Scientist: The target is the sulfur reduction protein DsrE, or possibly one domain of it, and the site is a mostly helical surface mixing tyrosines, alanines and charged residues.

Target sequence: MTDKRYLFVVSTGAGEPKKAFTPFYYAAAAAAMGFETYMFFLAEGPSLLVGNNPETLRTTPDGEPLKKVIDLGLRNGVKFLCCSVSAKVIWNIEDASQLPKGVEFAGAATLLEMSQDPNTIVMYF

Starting 73-residue minibinder: SPELKRRISALIEAARIMIKNPDFPKLKKDFIAILQKYEGSTDDEGRDKELQGNVAAMLKEIQRQLDEEERNN

Structure prediction before any mutation:
């Protein structure tokens, strides 16, 4: 493992499928390259992880569903953090059982602390 | 090494999912650059020809899609 880690901040939701899928591809690649890798979902991002969106959201009719890239990330060790305020207030996600297995709640303090670490490469989507 | 092989296989799987979606030219260019780093490095003592072939085939397919998209746009 390298000293550097990636933090992908995801604010894009299901209304923009191509934009929503993009950080999942980069996160999977970063993990496969050996970087410690996080995805942090806030604003519209938590919606990607709940309801029917994992099973139904696609960029094309014959493309793979979002669940495929979620599972790829989880299988390759990408750590998913869901903003507790955005999830609960905007999306009525009351506890982690409503999220894919392995996704954890985190707050703004976690995002700020990680972003200030000089070994963290932050990318916004 | 076994770890390097797993990492390269994961990159190829991500690329296979990605190339089913049109209109990702920047992402496709970035995946070419990433995969090119591992071209030849699958020569784990010279002997994993299948994995090396898969990297080369994926690079060729991504580049073909980019060329086609530029010609049609």
């Amino acid at each position: 493992m390298t000293d550097k880690r990636y933090l992908f901040v995801v604010s894009t939701g299901a209304g923009e499928p191509k934009k929503a899928f993009t950080p999942f591809y980069y996160a999977a690649a970063a993990a496969a390259m050996g970087f410690e890798t996080y995805m942090f979902f806030l604003a519209e991002g938590p919606s990607l992880l709940v309801g029917n969106n994992p099973e139904t959201l696609r960029t094309t009719p014959d493309g793979e569903p979002l669940k495929k890239v979620i599972d790829l990330g989880l299988r390759n060790g990408v750590k998913f953090l869901c903003c507790s305020v955005s999830a609960k207030v905007i999306w009525n996600i009351e506890d982690a059982s409503q999220l894919p297995k392995g996704v954890e709640f985190a707050g703004a303090a976690t995002l700020l602390e990680m972003s200030q670490d000089p070994n963290t490469i932050v990318m916004y989507f | 090494s076994p770890e390097l092989k797993r990492r390269i296989s994961a990159l190829i799987e991500a690329a296979r999912i990605m190339i089913k979606n049109p209109d990702f030219p920047k992402l496709k260019k970035d995946f070419i650059a990433i995969l090119q780093k591992y071209e030849g490095s699958t020569d784990d003592e010279g002997r994993d020809k299948e994995l090396q072939g898969n990297v080369a085939a994926m690079l060729k397919e991504i580049q073909r899609q980019l060329d086609e998209e530029e010609r049609n746009n």

Colleague: The structures are computed, as is every verdict on whether a change helps, hurts or preserves binding.

Scientist: Take the binder changes leucine 11 to lysine, phenylalanine 24 to tyrosine, isoleucine 34 to phenylalanine and tyrosine 38 to asparagine. Leu11 rests on target Ala29 and Ala32, Phe24 on target Lys18 and Tyr25, and Ile34 on target Met33, which Tyr38 grazes. Is this variant a stronger binder than the start?

Colleague: No, it is predicted to be far weaker, with no reliable placement. Putting a charge against alanines may contribute, but no change is isolated.

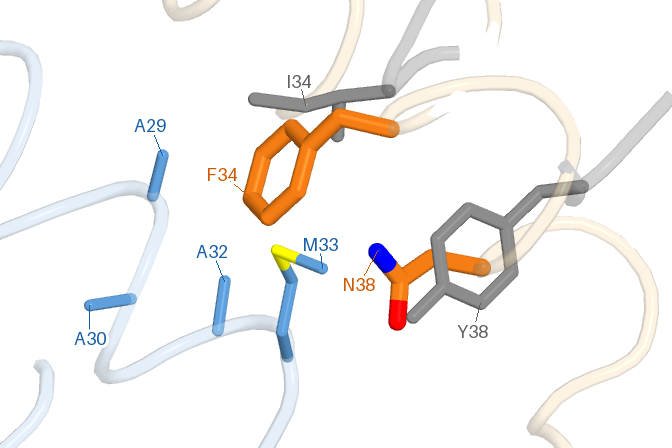
Isoleucine 34 to phenylalanine and tyrosine 38 to asparagine, overlaid on the earlier pose near target Ala32 and Met33, with old side chains gray, new ones orange and target residues blue. Dashes in these pictures mark polar contacts in a single prediction; some don't hold up in repeat predictions, and the text doesn't count them.

Scientist: Consider phenylalanine 24 to leucine, lysine 26 to isoleucine, aspartate 44 to tyrosine and glutamine 63 to methionine. Besides Phe24, only Lys26 reaches the target, brushing its Tyr26. Does this hold on more tightly?

Colleague: Seemingly not; its modelled grip loosens. Leu24 only skims target Lys18 and Thr22, and the others make no lasting contact. Losing the ring's broad surface may matter.

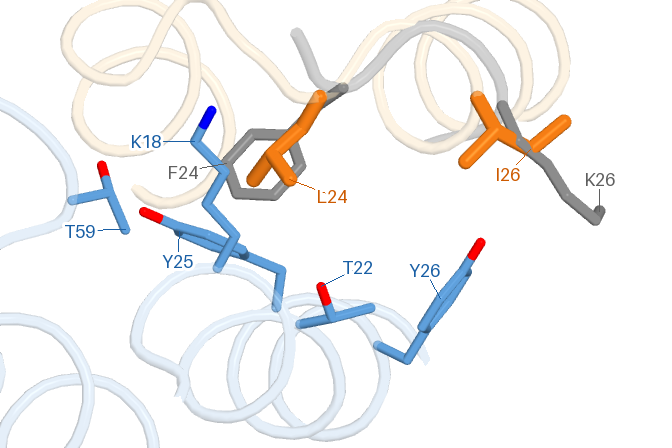
Phenylalanine 24 to leucine and lysine 26 to isoleucine, with target Lys18, Thr22, Tyr25 and Tyr26.

Scientist: Suppose we make arginine 7 to histidine, alanine 14 to glutamine, asparagine 21 to alanine and leucine 27 to proline. Arg7 lies against target Ala32 and Met33, and Ala14 grazes target Tyr25, Ala28 and Leu72. Asn21 hydrogen-bonds to target Tyr25 and Thr59, and Leu27 contacts target Tyr25 and Tyr26. Would binding remain the same?

Colleague: No, predicted binding falls sharply, leaving no trustworthy pose. Proline could disrupt the second helix, though any of these changes may contribute.

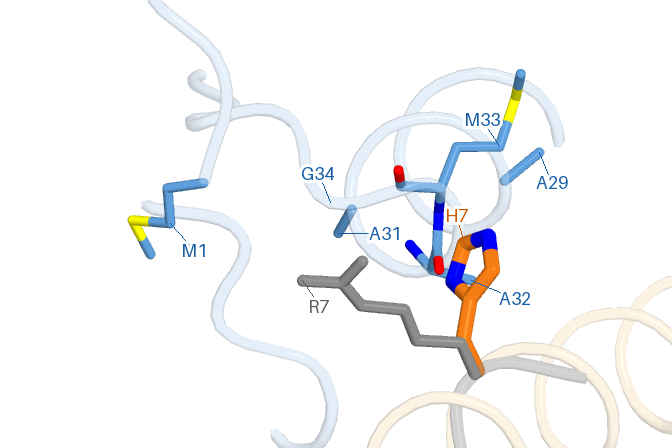
Arginine 7 to histidine, overlaid on the earlier pose near target Ala32 and Met33.

Scientist: Take isoleucine 17 to valine, lysine 20 to arginine, aspartate 23 to glutamate and phenylalanine 31 to lysine. Ile17 contacts target Tyr25, Glu64 and Lys68, and Phe31 meets that same tyrosine. Lys20 and Asp23 form salt bridges with target Glu64 and Lys18, respectively. Where does this variant stand?

Colleague: Far behind the start in predicted binding, with its position unresolved. Replacing an aromatic ring with a charge is the most drastic change, so Lys31 is one suspect.

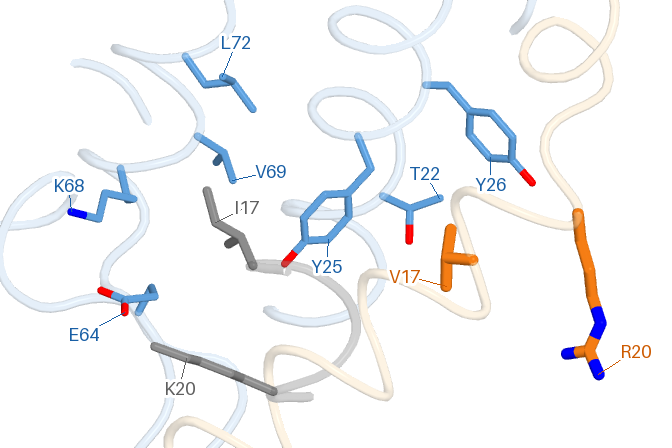
Isoleucine 17 to valine and lysine 20 to arginine, overlaid on the earlier pose near target Tyr25, Glu64 and Lys68.

Scientist: Is leucine 11 to methionine alone, against target Ala29 and Ala32, a stronger binder?

Colleague: No, weaker in the prediction. Met11 keeps both contacts. Elsewhere, binder Ile17 gains target Val69 and binder Lys20 gains a backbone hydrogen bond with target Thr60, while the Asp23 salt bridge disappears. Methionine's flexibility may cost something, but the contacts give no clear explanation.

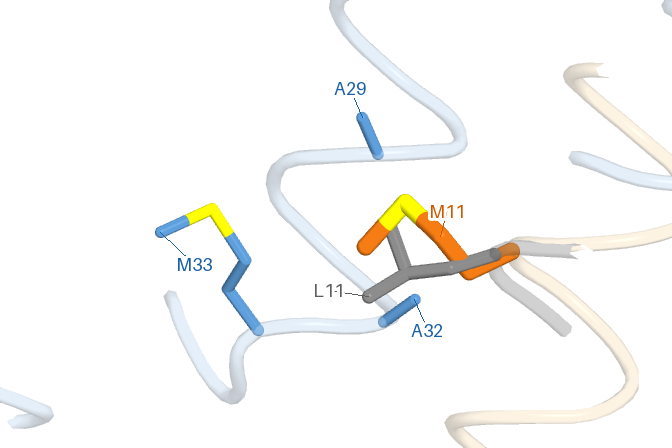
Leucine 11 to methionine, with target Ala29, Ala32 and Met33.

Scientist: Combine arginine 7 to histidine, aspartate 23 to asparagine, leucine 27 to valine and phenylalanine 31 to isoleucine. The old residues touch target Ala32, Met33, Lys18, Tyr25 and Tyr26. Does it hold more tightly?

Colleague: Seemingly not; the computed grip loosens greatly, and no dependable pose emerges. Neutralizing a salt bridge partner while shrinking the side chains against the tyrosines may remove too much support.

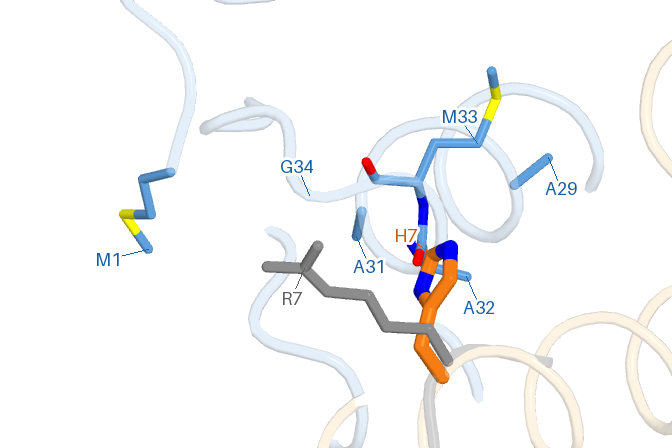
Arginine 7 to histidine, overlaid on the earlier pose beside target Ala32 and Met33.

Scientist: If leucine 27 to arginine, against target Tyr25 and Tyr26, were the only difference, would binding remain the same?

Colleague: No, it is expected to drop steeply, without a credible pose. This arrangement probably needs a nonpolar side chain there, since a charge is costly to bury.

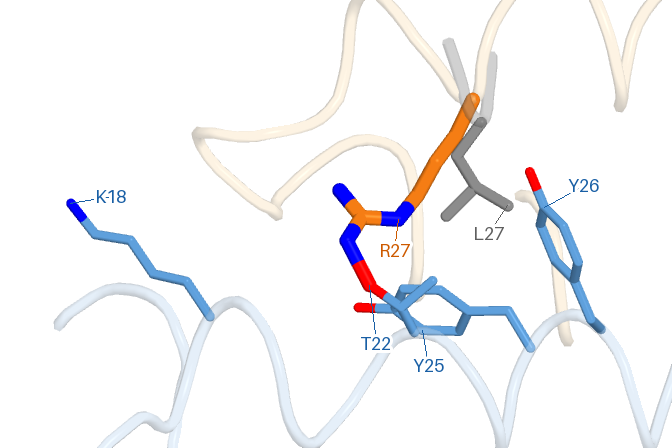
Leucine 27 to arginine, with target Lys18, Thr22, Tyr25 and Tyr26.

Scientist: And where does leucine 27 to phenylalanine, against the same tyrosines, stand?

Colleague: Behind the start in predicted binding. Phe27 still meets both, but binder Phe31 loses target Tyr25, despite small gains elsewhere. The ring may crowd its neighbor, suggesting that shape matters as well as hydrophobicity.

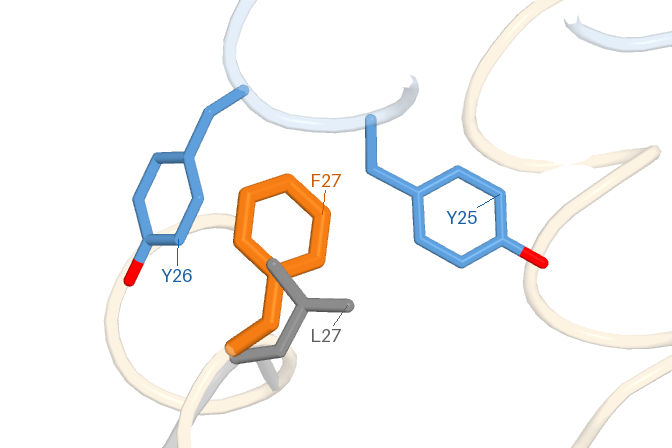
Leucine 27 to phenylalanine, with target Tyr25 and Tyr26.

Scientist: Take leucine 11 to glutamate, alanine 14 to glycine, lysine 20 to arginine and aspartate 23 to serine. The first pair faces the target's alanine patch, and the second makes the salt bridges. Is this stronger?

Colleague: No, much weaker by prediction, with no reliable placement. A charge on the alanines, a helix loosened by glycine and a lost ion pair could all contribute.

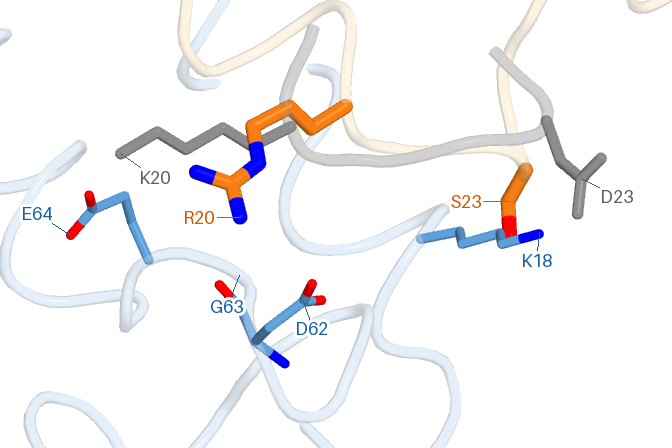
Lysine 20 to arginine and aspartate 23 to serine, overlaid on the earlier pose near target Lys18 and Glu64.

Scientist: Binder Ala10 just brushes target Ala32 and Asn76. Does alanine 10 to leucine hold more tightly?

Colleague: Seemingly yes; the modelled grip tightens, making this the best design so far. Leu10 settles against target Ala31, Ala32, Leu72 and Asn76, probably filling space that alanine leaves empty. Binder Asp23 also trades its salt bridge for a hydrogen bond to target Thr22.

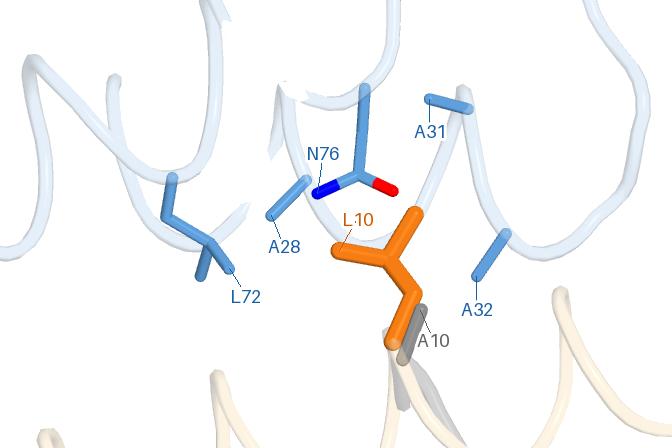
Alanine 10 to leucine, with target Ala31, Ala32, Leu72 and Asn76.

Scientist: With Leu10 in that hollow, would leucine 10 to phenylalanine leave binding the same?

Colleague: No, predicted binding decreases, so leucine stays. Phe10 adds target Ala28, but binder Asp23 loses its hydrogen bond. The hollow may suit something larger than alanine yet less bulky than a ring.

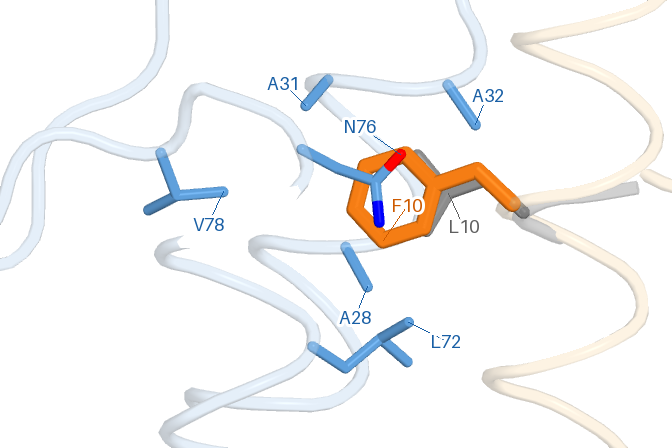
Leucine 10 to phenylalanine, with target Ala28, Ala31, Ala32, Leu72 and Asn76.

Scientist: Consider alanine 14 to leucine, isoleucine 32 to glutamate, aspartate 48 to tyrosine and glutamine 63 to methionine. Only Ala14 touches the target, lightly, at its Tyr25, Ala28 and Leu72. Where does this stand?

Colleague: Far ahead of the best design so far in predicted binding, so all these changes carry forward. The pose shifts. Leu14 nestles against target Tyr25, Ala28, Ala29 and Leu72. In the third helix, Tyr48 hydrogen-bonds to target Ala32's backbone, Met63 meets target Tyr26 and Phe125, and unchanged Leu59 reaches target Tyr25 and Tyr26. Glu32 makes no steady contact. Recruiting that helix probably helps, but no single change earns the credit; Met63 finds no partner in the earlier variant containing it.

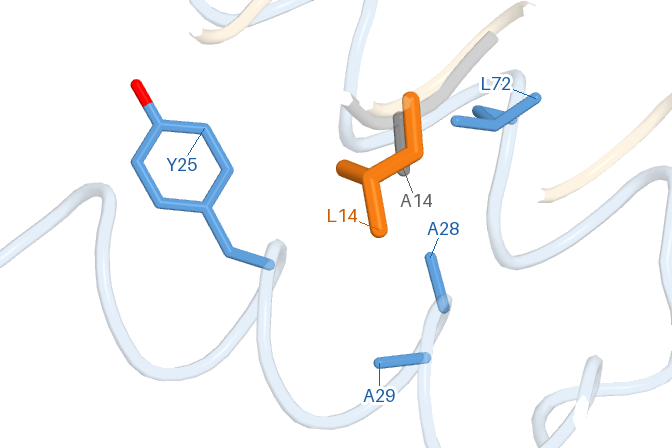
Alanine 14 to leucine, with target Tyr25, Ala28, Ala29 and Leu72.

Scientist: Binder Gln52 now lies against target Met33. Is glutamine 52 to valine stronger?

Colleague: No, about equivalent in the prediction, and it is not kept. Val52 retains the contact, which apparently doesn't require an amide.

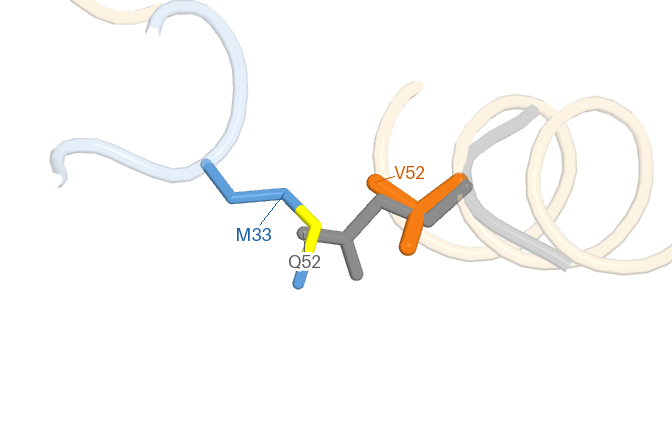
Glutamine 52 to valine, with target Met33.

Scientist: Take leucine 11 to glutamate, lysine 20 to glutamate, tyrosine 48 to valine and leucine 59 to isoleucine. Leu11 and Tyr48 meet target Ala32, Lys20 pairs with target Glu64, and Leu59 rests on the target's tyrosines. Does it hold more tightly?

Colleague: Seemingly not; the predicted grip is far looser and the pose uncertain. Glu20 could repel target Glu64, Glu11 puts charge on a nonpolar patch, and valine lacks tyrosine's hydroxyl. Their shares can't be separated.

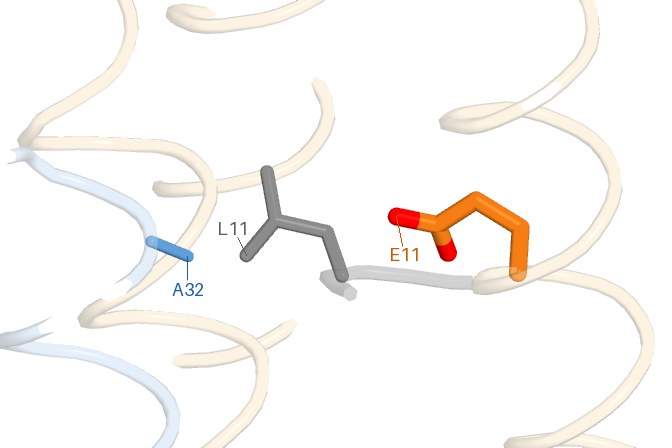
Leucine 11 to glutamate, overlaid on the earlier pose beside target Ala32.

Scientist: Suppose we make arginine 6 to asparagine, methionine 18 to threonine, leucine 59 to isoleucine and glutamine 65 to alanine. Arg6 grazes target Asn76, Met18 and Leu59 share target Tyr25, and Gln65 hydrogen-bonds to target Lys18. Would binding remain the same?

Colleague: No, computed binding decreases greatly. Ile59 keeps its tyrosine contacts, but Thr18 hardly reaches target Tyr25, and Asn6 and Ala65 lose touch. Binder Asp23's salt bridge, regained in the shifted pose, also goes. Thinner support around target Tyr25 and Lys18 may explain the drop.

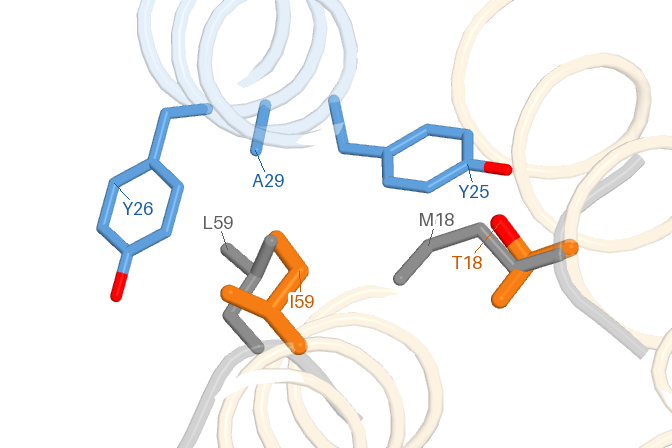
Leucine 59 to isoleucine and methionine 18 to threonine, with target Tyr25, Tyr26 and Ala29.

Scientist: Binder Ala56 has no regular target partner. Where does alanine 56 to leucine stand?

Colleague: About level in predicted binding, so alanine stays. Leu56 only skims target Met33, probably too little to matter.

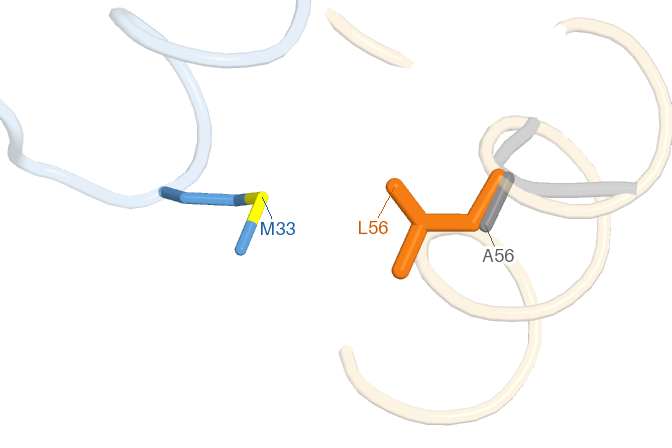
Alanine 56 to leucine, with target Met33.

Scientist: Binder Glu70 forms a salt bridge with target Lys19. Is glutamate 70 to alanine stronger?

Colleague: No, predicted to be roughly equivalent, and not adopted. The bridge vanishes, suggesting it adds little, perhaps because water competes for both charges.

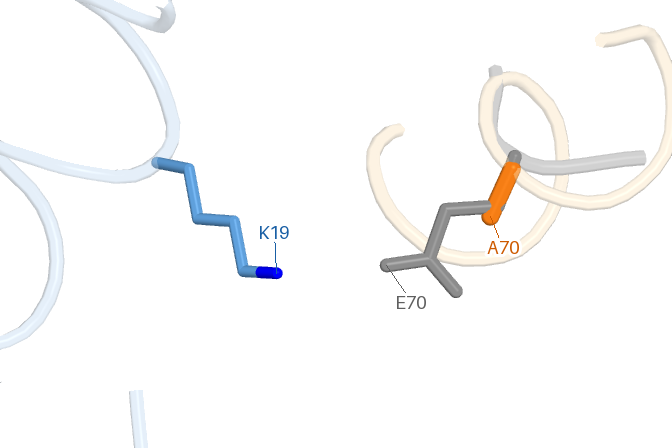
Glutamate 70 to alanine, with target Lys19.

Scientist: Binder Lys26 now makes no steady target contact. Does lysine 26 to glutamate hold more tightly?

Colleague: Seemingly not; the modelled grip stays similar, and lysine remains. Glu26 has no partner either, which likely makes the charge reversal harmless.

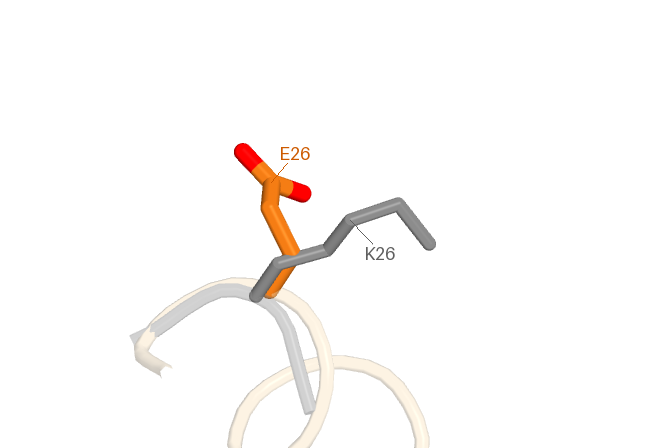
Lysine 26 to glutamate, with no target residue close enough to draw.

Scientist: Consider glutamate 13 to serine, isoleucine 17 to leucine, lysine 20 to glutamate and isoleucine 62 to tyrosine. Glu13 pairs with target Arg75, and Lys20 with target Glu64. Ile17 contacts target Glu64, Lys68 and Val69, and Ile62 contacts target Thr22 and Tyr25. Would binding remain the same?

Colleague: No, it is expected to decrease. Leu17 keeps its contacts and Tyr62 adds a hydrogen bond to target Lys18's backbone. However, Ser13 loses the salt bridge, Glu20 sits near the like-charged target Glu64, and binder Asp23 and Gln65 lose their bonds to target Lys18. Poorer charge matching plausibly outweighs the gain.

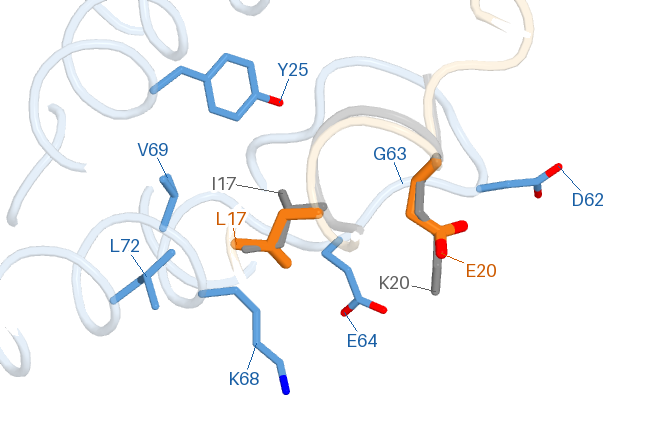
Isoleucine 17 to leucine and lysine 20 to glutamate, with target Glu64, Lys68 and Val69.

Scientist: Which design is best overall?

Colleague: The one combining Leu10, Leu14, Glu32, Tyr48 and Met63. It is predicted to bind far better than the start, with a confidently modelled interface.

Its sequence is: SPELKRRISLLIELARIMIKNPDFPKLKKDFEAILQKYEGSTDDEGRYKELQGNVAAMLKEIMRQLDEEERNN

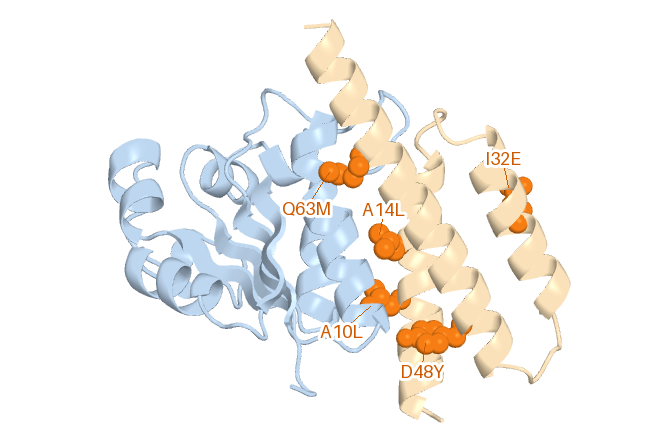
The final complex, with the target pale blue, the binder pale orange and side chains that differ from the start as orange spheres.

Scientist: So what does this target want from a binder?

Colleague: The predictions favor well-fitted nonpolar side chains. Binder leucines at 10, 11 and 14 cover the target's alanine patch and Leu72, with the clearest individual support for Leu10. Binder Met18, Leu59, Ile62 and Met63 surround target Tyr25 and Tyr26, while binder Tyr48 bonds to the target backbone.

Around that core, they favor complementary charges: binder Glu13 for target Arg75, binder Lys20 for target Glu64, and binder Asp23 and Glu69 for target Lys18, though none is tested alone. Binder positions 26, 52, 56 and 70 tolerate the changes tried. The predictions argue against charge on the nonpolar patches, an acid facing target Glu64, phenylalanine at binder position 10 and, in the starting pose, methionine at 11 or arginine or phenylalanine at 27.